# Swapping residues in a nanobody against a stress-response A/B barrel protein

The target is a stress-response A/B barrel domain-containing protein from Thermothelomyces.

Target sequence: MPVLQRDTLFKLAGGNKQDRDRLIEAYQVLAREARKDGKPYIADVEVRPLLDHKASQGYTLRARTSFASAEDMRYFDSECPAHKALKERVMSLGSVLAPPLVLVTELEESV

Starting nanobody, numbered sequentially along the chain: EVQLVESGGGVVQPGGSLRLSCVASRIDLKDYVMAWYRQTPGNQRDWLATIDEKGNTKYADSVKGRFTVSRDNAKNTVYLQMNSLRPEDTALYYCRDFFGGYWGQGTLVTVSS

Structure prediction before any mutation:
């Protein structure tokens, strides 16, 4: 069961739907291609458009990646070639101009 | 800890030019996507220009043709050359690693006669 959840929030200028769809596809590629020691290591990848809300501060897309350990997330952040390729694809999108926001939480069962 | 220091701001007349510098420590800028932003009081920081690790650049429409972003990896520095400055370019100017989380103090540019 995943222990860490990493959310990346994107602001897509003008709510650009074509770039949104391209970014969703890029995360699908990440989910298929990411490997650590030759094995898939990202426990879950979920990408959702965010509904327009006046308090959302302009964020339009949430990309969620989940990890079994802090070491797996460190590898994702610092070493994973598939994540580096994703970042390059992000930079090719015309509407991703603001820096993404990254939020990390630890997943525990409620009692 | 990564440190980014902006400099080169000042007072200039409309139509003038300035070159801003962004010097980094603790990282090797050649491996990073770098961006310039500016901010006026009470407003969000506006994106101006991006330069990736391969040297590809992008510009906001408001500055395209007037501003040029470049890098000198030997000096670990990114530059913003600002030409044909207008009063509306008056702002605090920031650089950052695009995917990082750090903002510096910025450098003030004032364009007035």
């Amino acid at each position: 069961m995943p222990v860490l959840q990493r959310d990346t929030l994107f602001k897509l200028a003008g709510g650009n739907k074509q770039d949104r769809d391209r970014l969703i596809e890029a995360y699908q590629v990440l989910a298929r291609e990411a490997r650590k020691d030759g094995k898939p290591y990202i426990a879950d990848v979920e990408v959702r458009p965010l509904l327009d809300h006046k308090a959302s501060q302009g964020y339009t897309l949430r990309a969620r990646t989940s990890f079994a350990s802090a070491e797996d997330m460190r590898y994702f952040d610092s070493e994973c070639p598939a994540h580096k390729a994703l970042k390059e694809r992000v930079m090719s999108l015309g509407s991703v101009l603001a820096p993404p926001l990254v939020l990390v939480t630890e997943l525990e069962e409620s009692v | 800890e990564v440190q980014l220091v902006e400099s080169g701001g000042g007072v200039v007349q409309p139509g003038g030019s300035l070159r801003l510098s962004c010097v980094a420590s603790r990282i090797d800028l050649k491996d990073y996507v770098m961006a310039w932003y500016r901010q006026t009081p009470g407003n969000q920081r506006d994106w101006l220009a991006t330069i990736d690790e391969k040297g590809n650049t992008k510009y906001a429409d408001s500055v395209k043709g007037r501003f040029t972003v470049s890098r000198d990896n030997a000096k670990n520095t990114v530059y913003l050359q600002m030409n044909s400055l207008r009063p509306e370019d008056t702002a605090l100017y920031y650089c950052r690693d695009f995917f990082g989380g750090y903002w510096g103090q910025g450098t003030l540019v004032t364009v007035s006669s």

All structures and binding effects here are computed by a model, not measured.

## Round 1: F98->Y

In this binder, F98->Y is predicted to reduce binding. F98, in CDR3, rests against the target's helix residue M91 and the loop from V96 to P100. Tyrosine adds only a hydroxyl, yet the model can no longer place the nanobody confidently. A polar group may be unwelcome on this nonpolar surface. The starting design remains the incumbent.

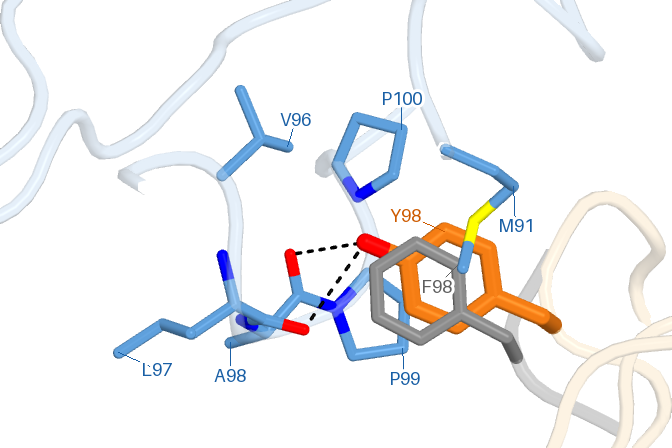
F98->Y beside target M91 and V96 to P100, with the old side chain gray, the new one orange and target residues blue. Each close-up shows one of several predicted models, with close polar atoms joined by dashes; the description keeps to bonds found in a majority of the models.

## Round 2: V33->L

The model says V33->L greatly weakens the interface with the target. V33, in CDR1, touches the target's M91, while the leucine variant has no reliable bound structure. Leucine is also hydrophobic but reaches farther, and its shape may fit poorly here. V33 stays.

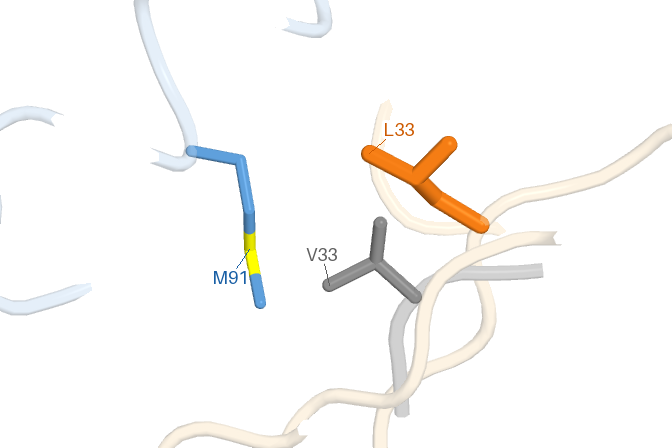
V33->L next to target M91.

## Round 3: F99->W

Our model suggests that F99->W enhances recognition of the target. F99, in CDR3, lies against the target's K87, V90 and M91 in the helix and P100 in the loop. Tryptophan keeps these partners and also reaches F10 on a target strand. Its larger ring probably fills the space between them more completely. This variant becomes the incumbent.

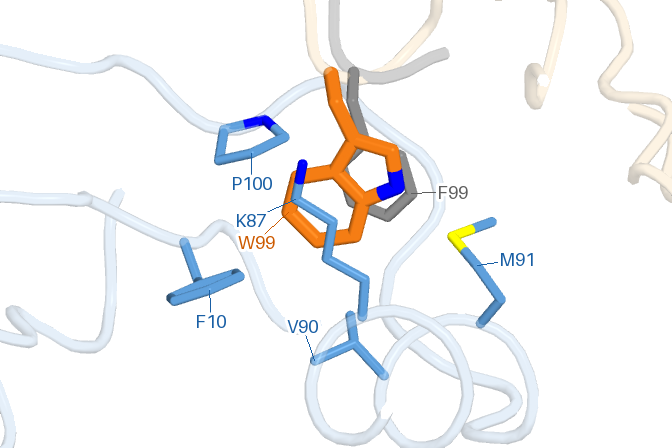
F99->W among target F10, K87, V90, M91 and P100.

## Round 4: W99->R

In this binder, W99->R is expected to reduce binding sharply, and no convincing complex emerges. Arginine is long, but it lacks the broad ring that tryptophan lays against the target's F10, V90, M91 and P100. It would also bring a positive charge near the target's K87. The incumbent keeps W99.

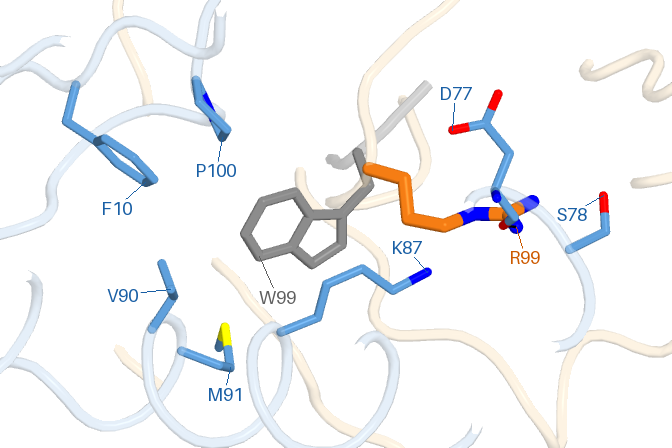
W99->R with target F10, D77, S78, K87, V90, M91 and P100.

## Round 5: V33->F

The model says V33->F weakens the interface. Phenylalanine touches the target's M91, as valine does, and gains no new partner. Extra hydrophobic bulk seems unhelpful here, although size alone cannot explain why the smaller leucine suffers a steeper drop. The swap is discarded.

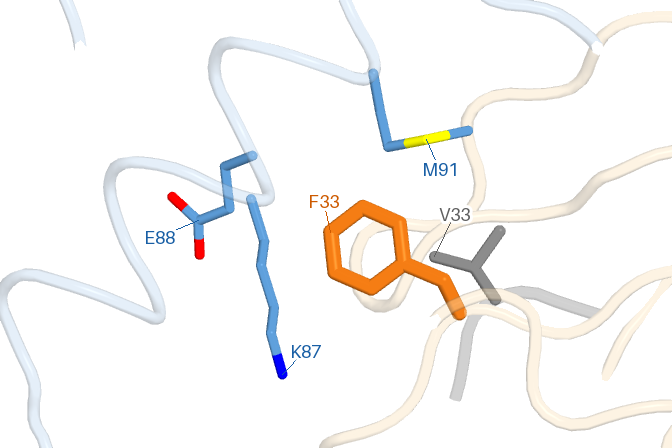
V33->F near target K87, E88 and M91.

## Round 6: W99->Y

Our model suggests that W99->Y severely hinders recognition, leaving the binding geometry uncertain. Tyrosine is aromatic, but it gives up the wide ring system that reaches the target's F10. Since phenylalanine is accommodated here, the hydroxyl may be an added liability among mostly nonpolar neighbours. The incumbent stands.

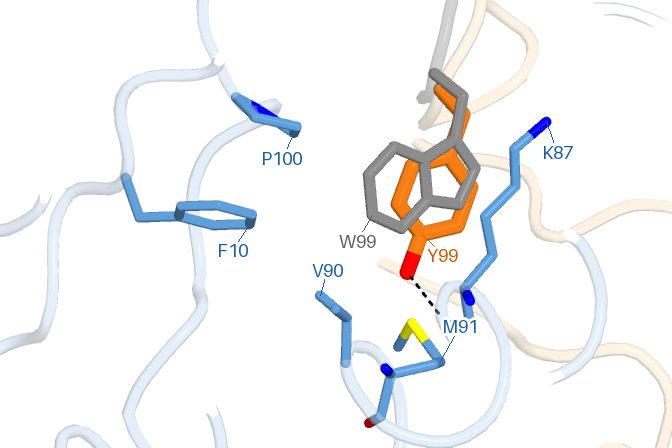
W99->Y among target F10, K87, V90, M91 and P100.

## Round 7: W99->I

In this binder, W99->I is predicted to cut binding heavily, again without a trustworthy placement. Isoleucine is short and branched, and probably cannot span the gap from the target's helix to F10 and P100. Hydrophobicity alone appears insufficient without a large, flat side chain. W99 is retained.

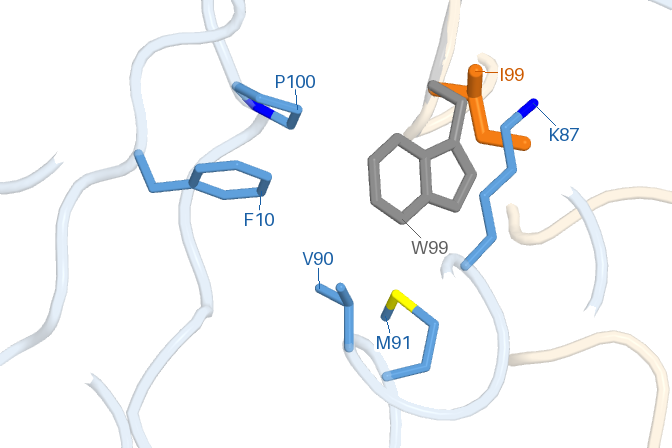
W99->I laid onto the earlier design's pose, with target F10, K87, V90, M91 and P100.

## Round 8: F98->H

The model says F98->H weakens the interface drastically. In the incumbent, F98 meets the target's M91 and L97 to P100, but with histidine the model cannot settle on a complex. Like tyrosine, histidine keeps a ring while adding polar atoms, which may lack hydrogen-bond partners here. F98 stays.

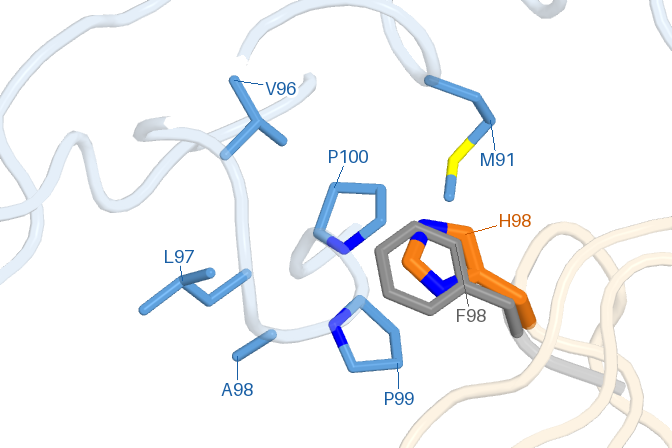
F98->H beside target M91 and V96 to P100.

## Round 9: K58->D

Our model suggests that K58->D strongly hinders recognition. K58, in CDR2, hydrogen-bonds to the target's backbone at M91 and L93, where the helix gives way to the loop. Exposed carbonyl oxygens at a helix end suit a positively charged donor. Aspartate is short, negative and unable to donate, which may explain why its complex is unresolved. The swap is dropped.

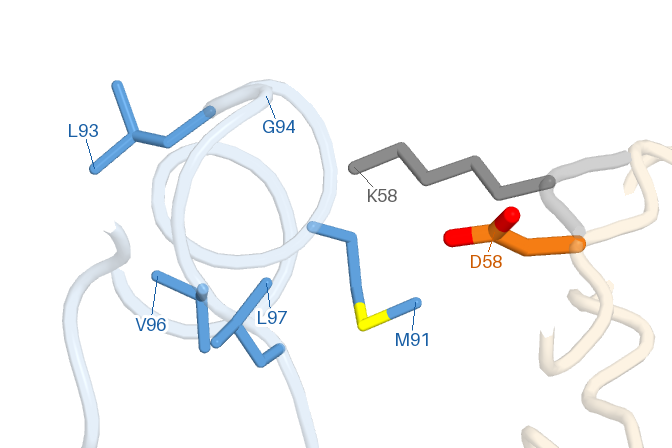
K58->D facing target M91, L93, G94, V96 and L97.

## Round 10: T50->E

In this binder, T50->E is expected to lower binding steeply. T50, in CDR2, only grazes the target's M91 and L97, yet the glutamate variant cannot be placed with confidence. A lightly touching residue can still have little room to grow, and glutamate may force a charge against these hydrophobic side chains. T50 is kept.

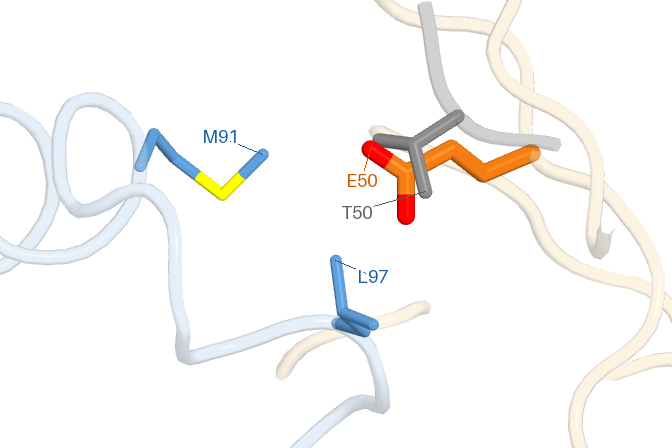
T50->E near target M91 and L97.

## Round 11: K58->F

The model says K58->F badly weakens the interface, and it offers no dependable bound structure. A phenyl ring might seem suited to the target's nearby V96 and L97, but it cannot reproduce lysine's hydrogen bonds to the backbone of M91 and L93. The incumbent is unchanged.

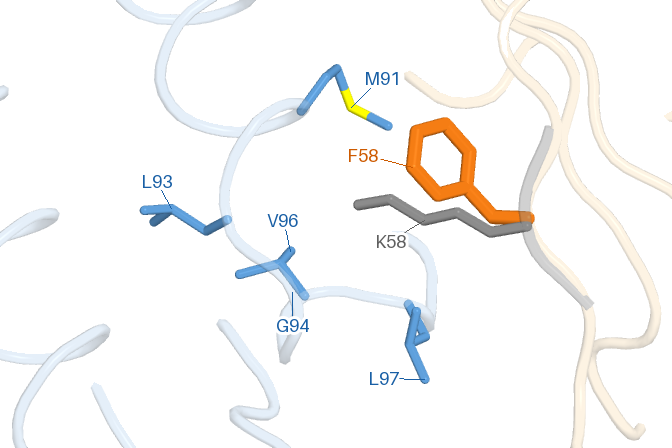
K58->F laid onto the earlier design's pose, with target M91, L93, G94, V96 and L97.

## Round 12: K58->Y

Our model suggests that K58->Y greatly impairs recognition, with the nanobody's position again in doubt. Tyrosine can donate a hydrogen bond, but its neutral hydroxyl sits on a rigid ring. That is probably a poor substitute for a flexible, charged amine bridging the target's M91 and L93 carbonyls. K58 remains.

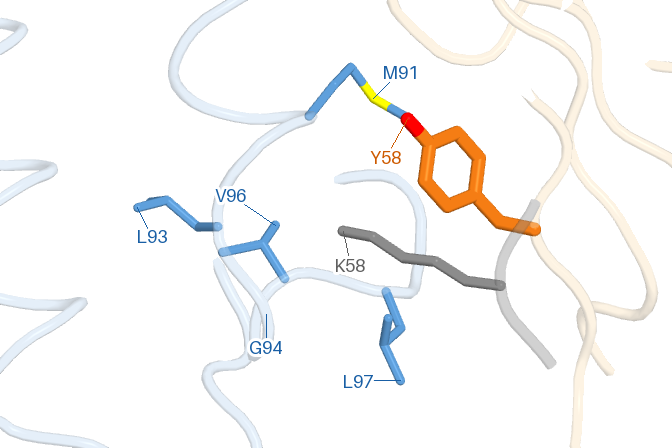
K58->Y facing target M91, L93, G94, V96 and L97.

## Round 13: E53->R

In this binder, E53->R is predicted to boost binding substantially. E53, in CDR2, has no persistent contact with the target, whereas arginine forms a salt bridge with E88 on the target's helix. The gain could come from that attraction, from removing repulsion between glutamates, or from both.

The rest of the interface shifts too. The nanobody's A35 now meets target P99, its W47 meets A98 and P99, and its F98 lets go of L97. The new incumbent carries R53 and W99.

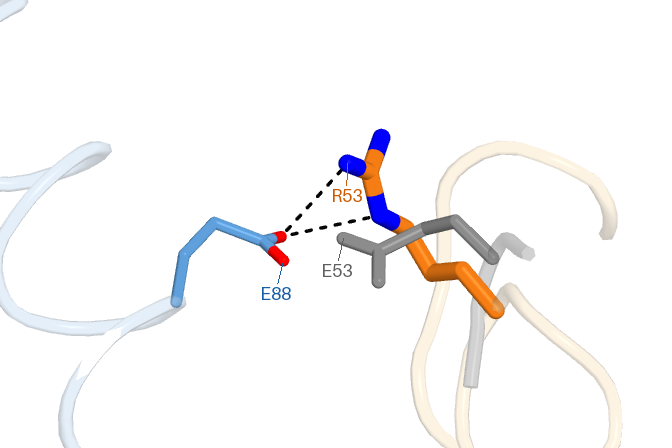
E53->R opposite target E88.

## Round 14: R96->K

The model says R96->K weakens the interface considerably. Both side chains at this CDR3 position touch the target's P99, but the nanobody's A35 and W47 lose their newly gained contacts. Its Y37 hydrogen-bonds to the backbone of target L97 and its F98 touches L97 again, evidently without compensating. Arginine's flat guanidinium may support the arrangement around P99 in a way that charge alone cannot. R96 stays.

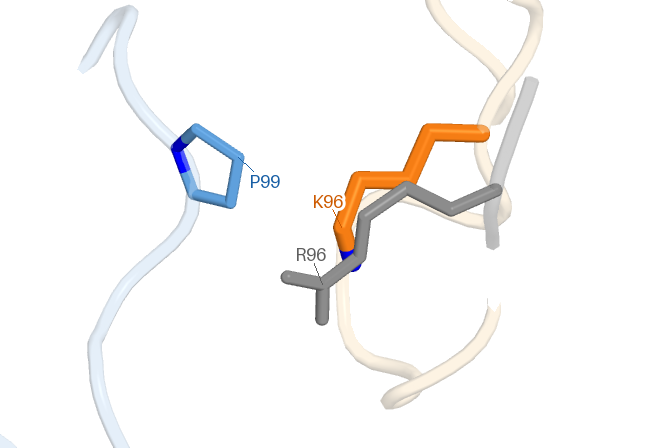
R96->K against target P99.

## Round 15: V33->D

Our model suggests that V33->D improves recognition. Aspartate touches the target's M91 just as valine does. Elsewhere, the nanobody's K58 gains contact with target V96, while its R53 loses the salt bridge to target E88. These contacts do not clearly explain the gain, though a compact polar residue may sit more comfortably here. D33 joins R53 and W99 in the incumbent.

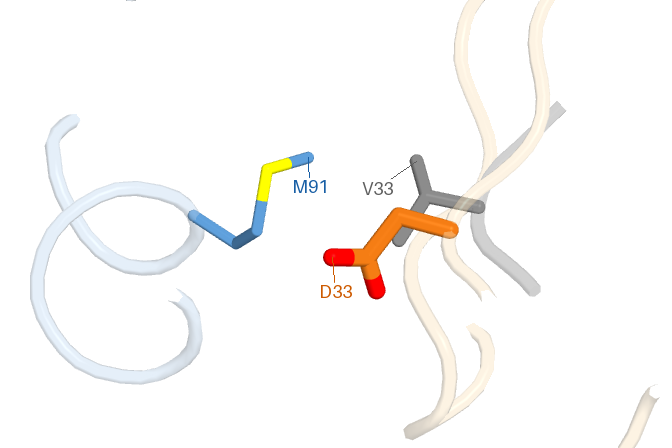
V33->D next to target M91.

## Round 16: K58->L

In this binder, K58->L is expected to reduce binding greatly. The incumbent's lysine hydrogen-bonds to the target's backbone at M91, L93 and V96, and lies along V96 and L97. Leucine touches only G94.

The nanobody's A35 also loses target P99, W47 loses A98, and T50 loses a hydrogen bond to the L97 backbone. A bond from its Y37 to that backbone and contacts from its F98 to V96 and L97 do not make up the difference. Lysine's amine appears to anchor this loop, and K58 is kept.

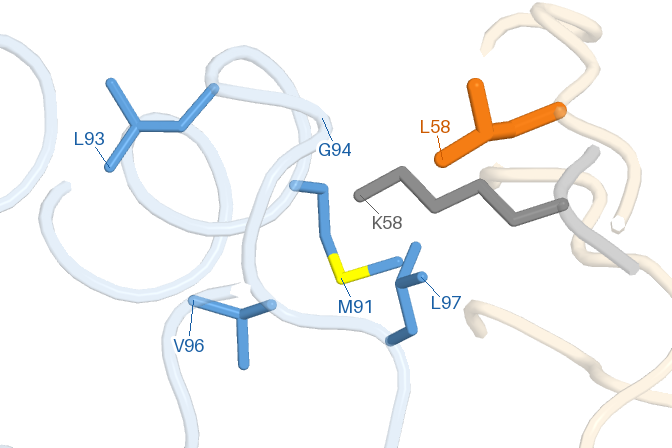
K58->L facing target M91, L93, G94, V96 and L97.

## Round 17: R53->W

The model says R53->W leaves the interface about as strong as before. In the incumbent, R53 only brushes the target's K84, K87 and E88, while tryptophan rests against E88. An uncharged residue serving about equally well suggests that the earlier gain may owe more to removing glutamate than to making a salt bridge. With no clear advantage to the swap, R53 stays.

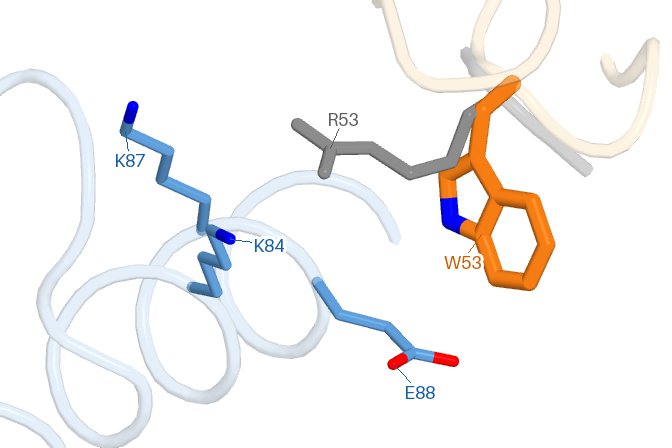
R53->W near target K84, K87 and E88.

## Round 18: D33->S

Our model suggests that D33->S has little effect on recognition. Serine keeps the contact with the target's M91, and the nanobody's R53 regains its salt bridge with target E88, for no net benefit. Position 33 seems to suit a small polar side chain without needing a negative charge. The incumbent keeps D33.

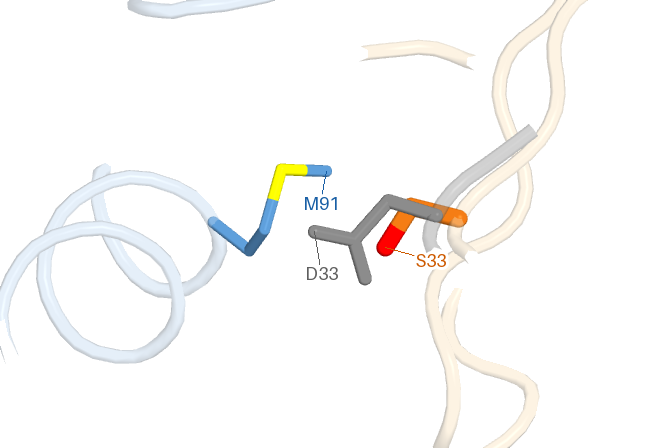
D33->S next to target M91.

## Round 19: F98->A

In this binder, F98->A is predicted to lower binding. Phenylalanine covers the target's M91, A98, P99 and P100, while alanine reaches only P99. The nanobody's D33 loses target M91, A35 loses P99, and T50 trades its bond to the L97 backbone for contact with M91. Its R53 engages target K84 and E88.

Alanine costs less than histidine does in an earlier incumbent, hinting that a gap may be easier to tolerate than that polar ring. F98 is retained.

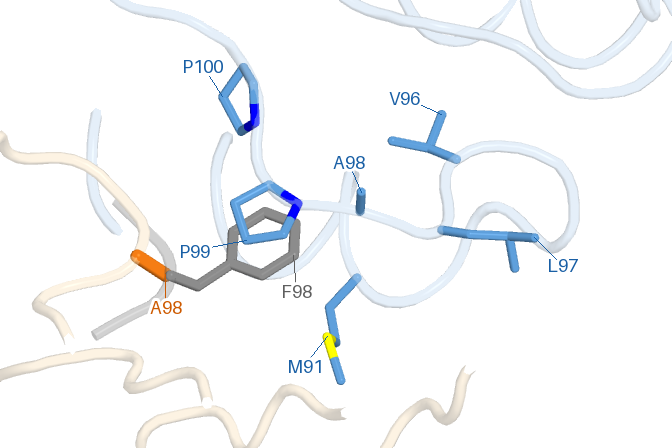
F98->A beside target M91 and V96 to P100.

## The resulting design

The best design overall is the incumbent from round 15, combining F99->W, E53->R and V33->D. Its interface is modelled with confidence, and it is predicted to bind far better than the starting nanobody.

Final sequence: EVQLVESGGGVVQPGGSLRLSCVASRIDLKDYDMAWYRQTPGNQRDWLATIDRKGNTKYADSVKGRFTVSRDNAKNTVYLQMNSLRPEDTALYYCRDFWGGYWGQGTLVTVSS

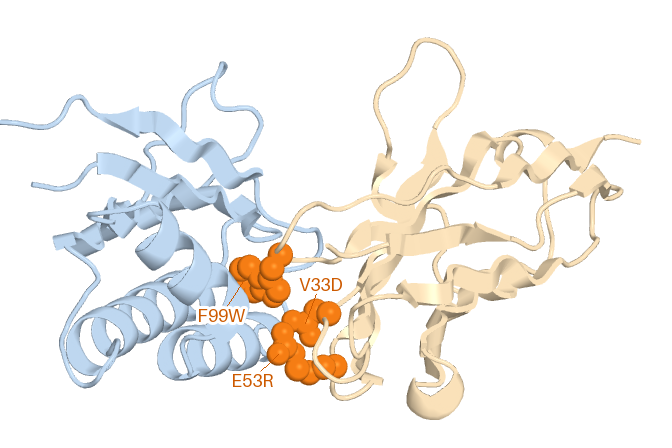
The whole final complex, with the target pale blue, the nanobody pale orange and the side chains that differ from the start as orange spheres.

## What this target wants from a binder

The predictions favor a binder that covers the target's M91 and the loop running to P100, combining nonpolar packing with hydrogen bonds to the backbone. In the nanobody's CDR3, that means phenylalanine at 98, over target M91 and A98 to P100, and tryptophan at 99, reaching from the helix to F10. Polar rings, a charge or smaller side chains are disfavored where tried at these positions.

The model also prefers lysine at nanobody position 58, bonding to the target's backbone at M91, L93 and V96. Acidic, aromatic and aliphatic replacements all carry large predicted losses. Arginine at 96 is strongly preferred to lysine beside target P99. The nanobody's A35, Y37, W47 and D52 supply further packing, though none is tested by a swap.

Around this core, the predictions favor a small polar residue at nanobody position 33, aspartate or serine, over bulky hydrophobic ones. Position 50 is best left as threonine, bonded to the target's L97 backbone, rather than given a glutamate. At position 53, arginine and tryptophan are expected to serve similarly, and the thing to avoid appears to be a negative charge facing the target's E88.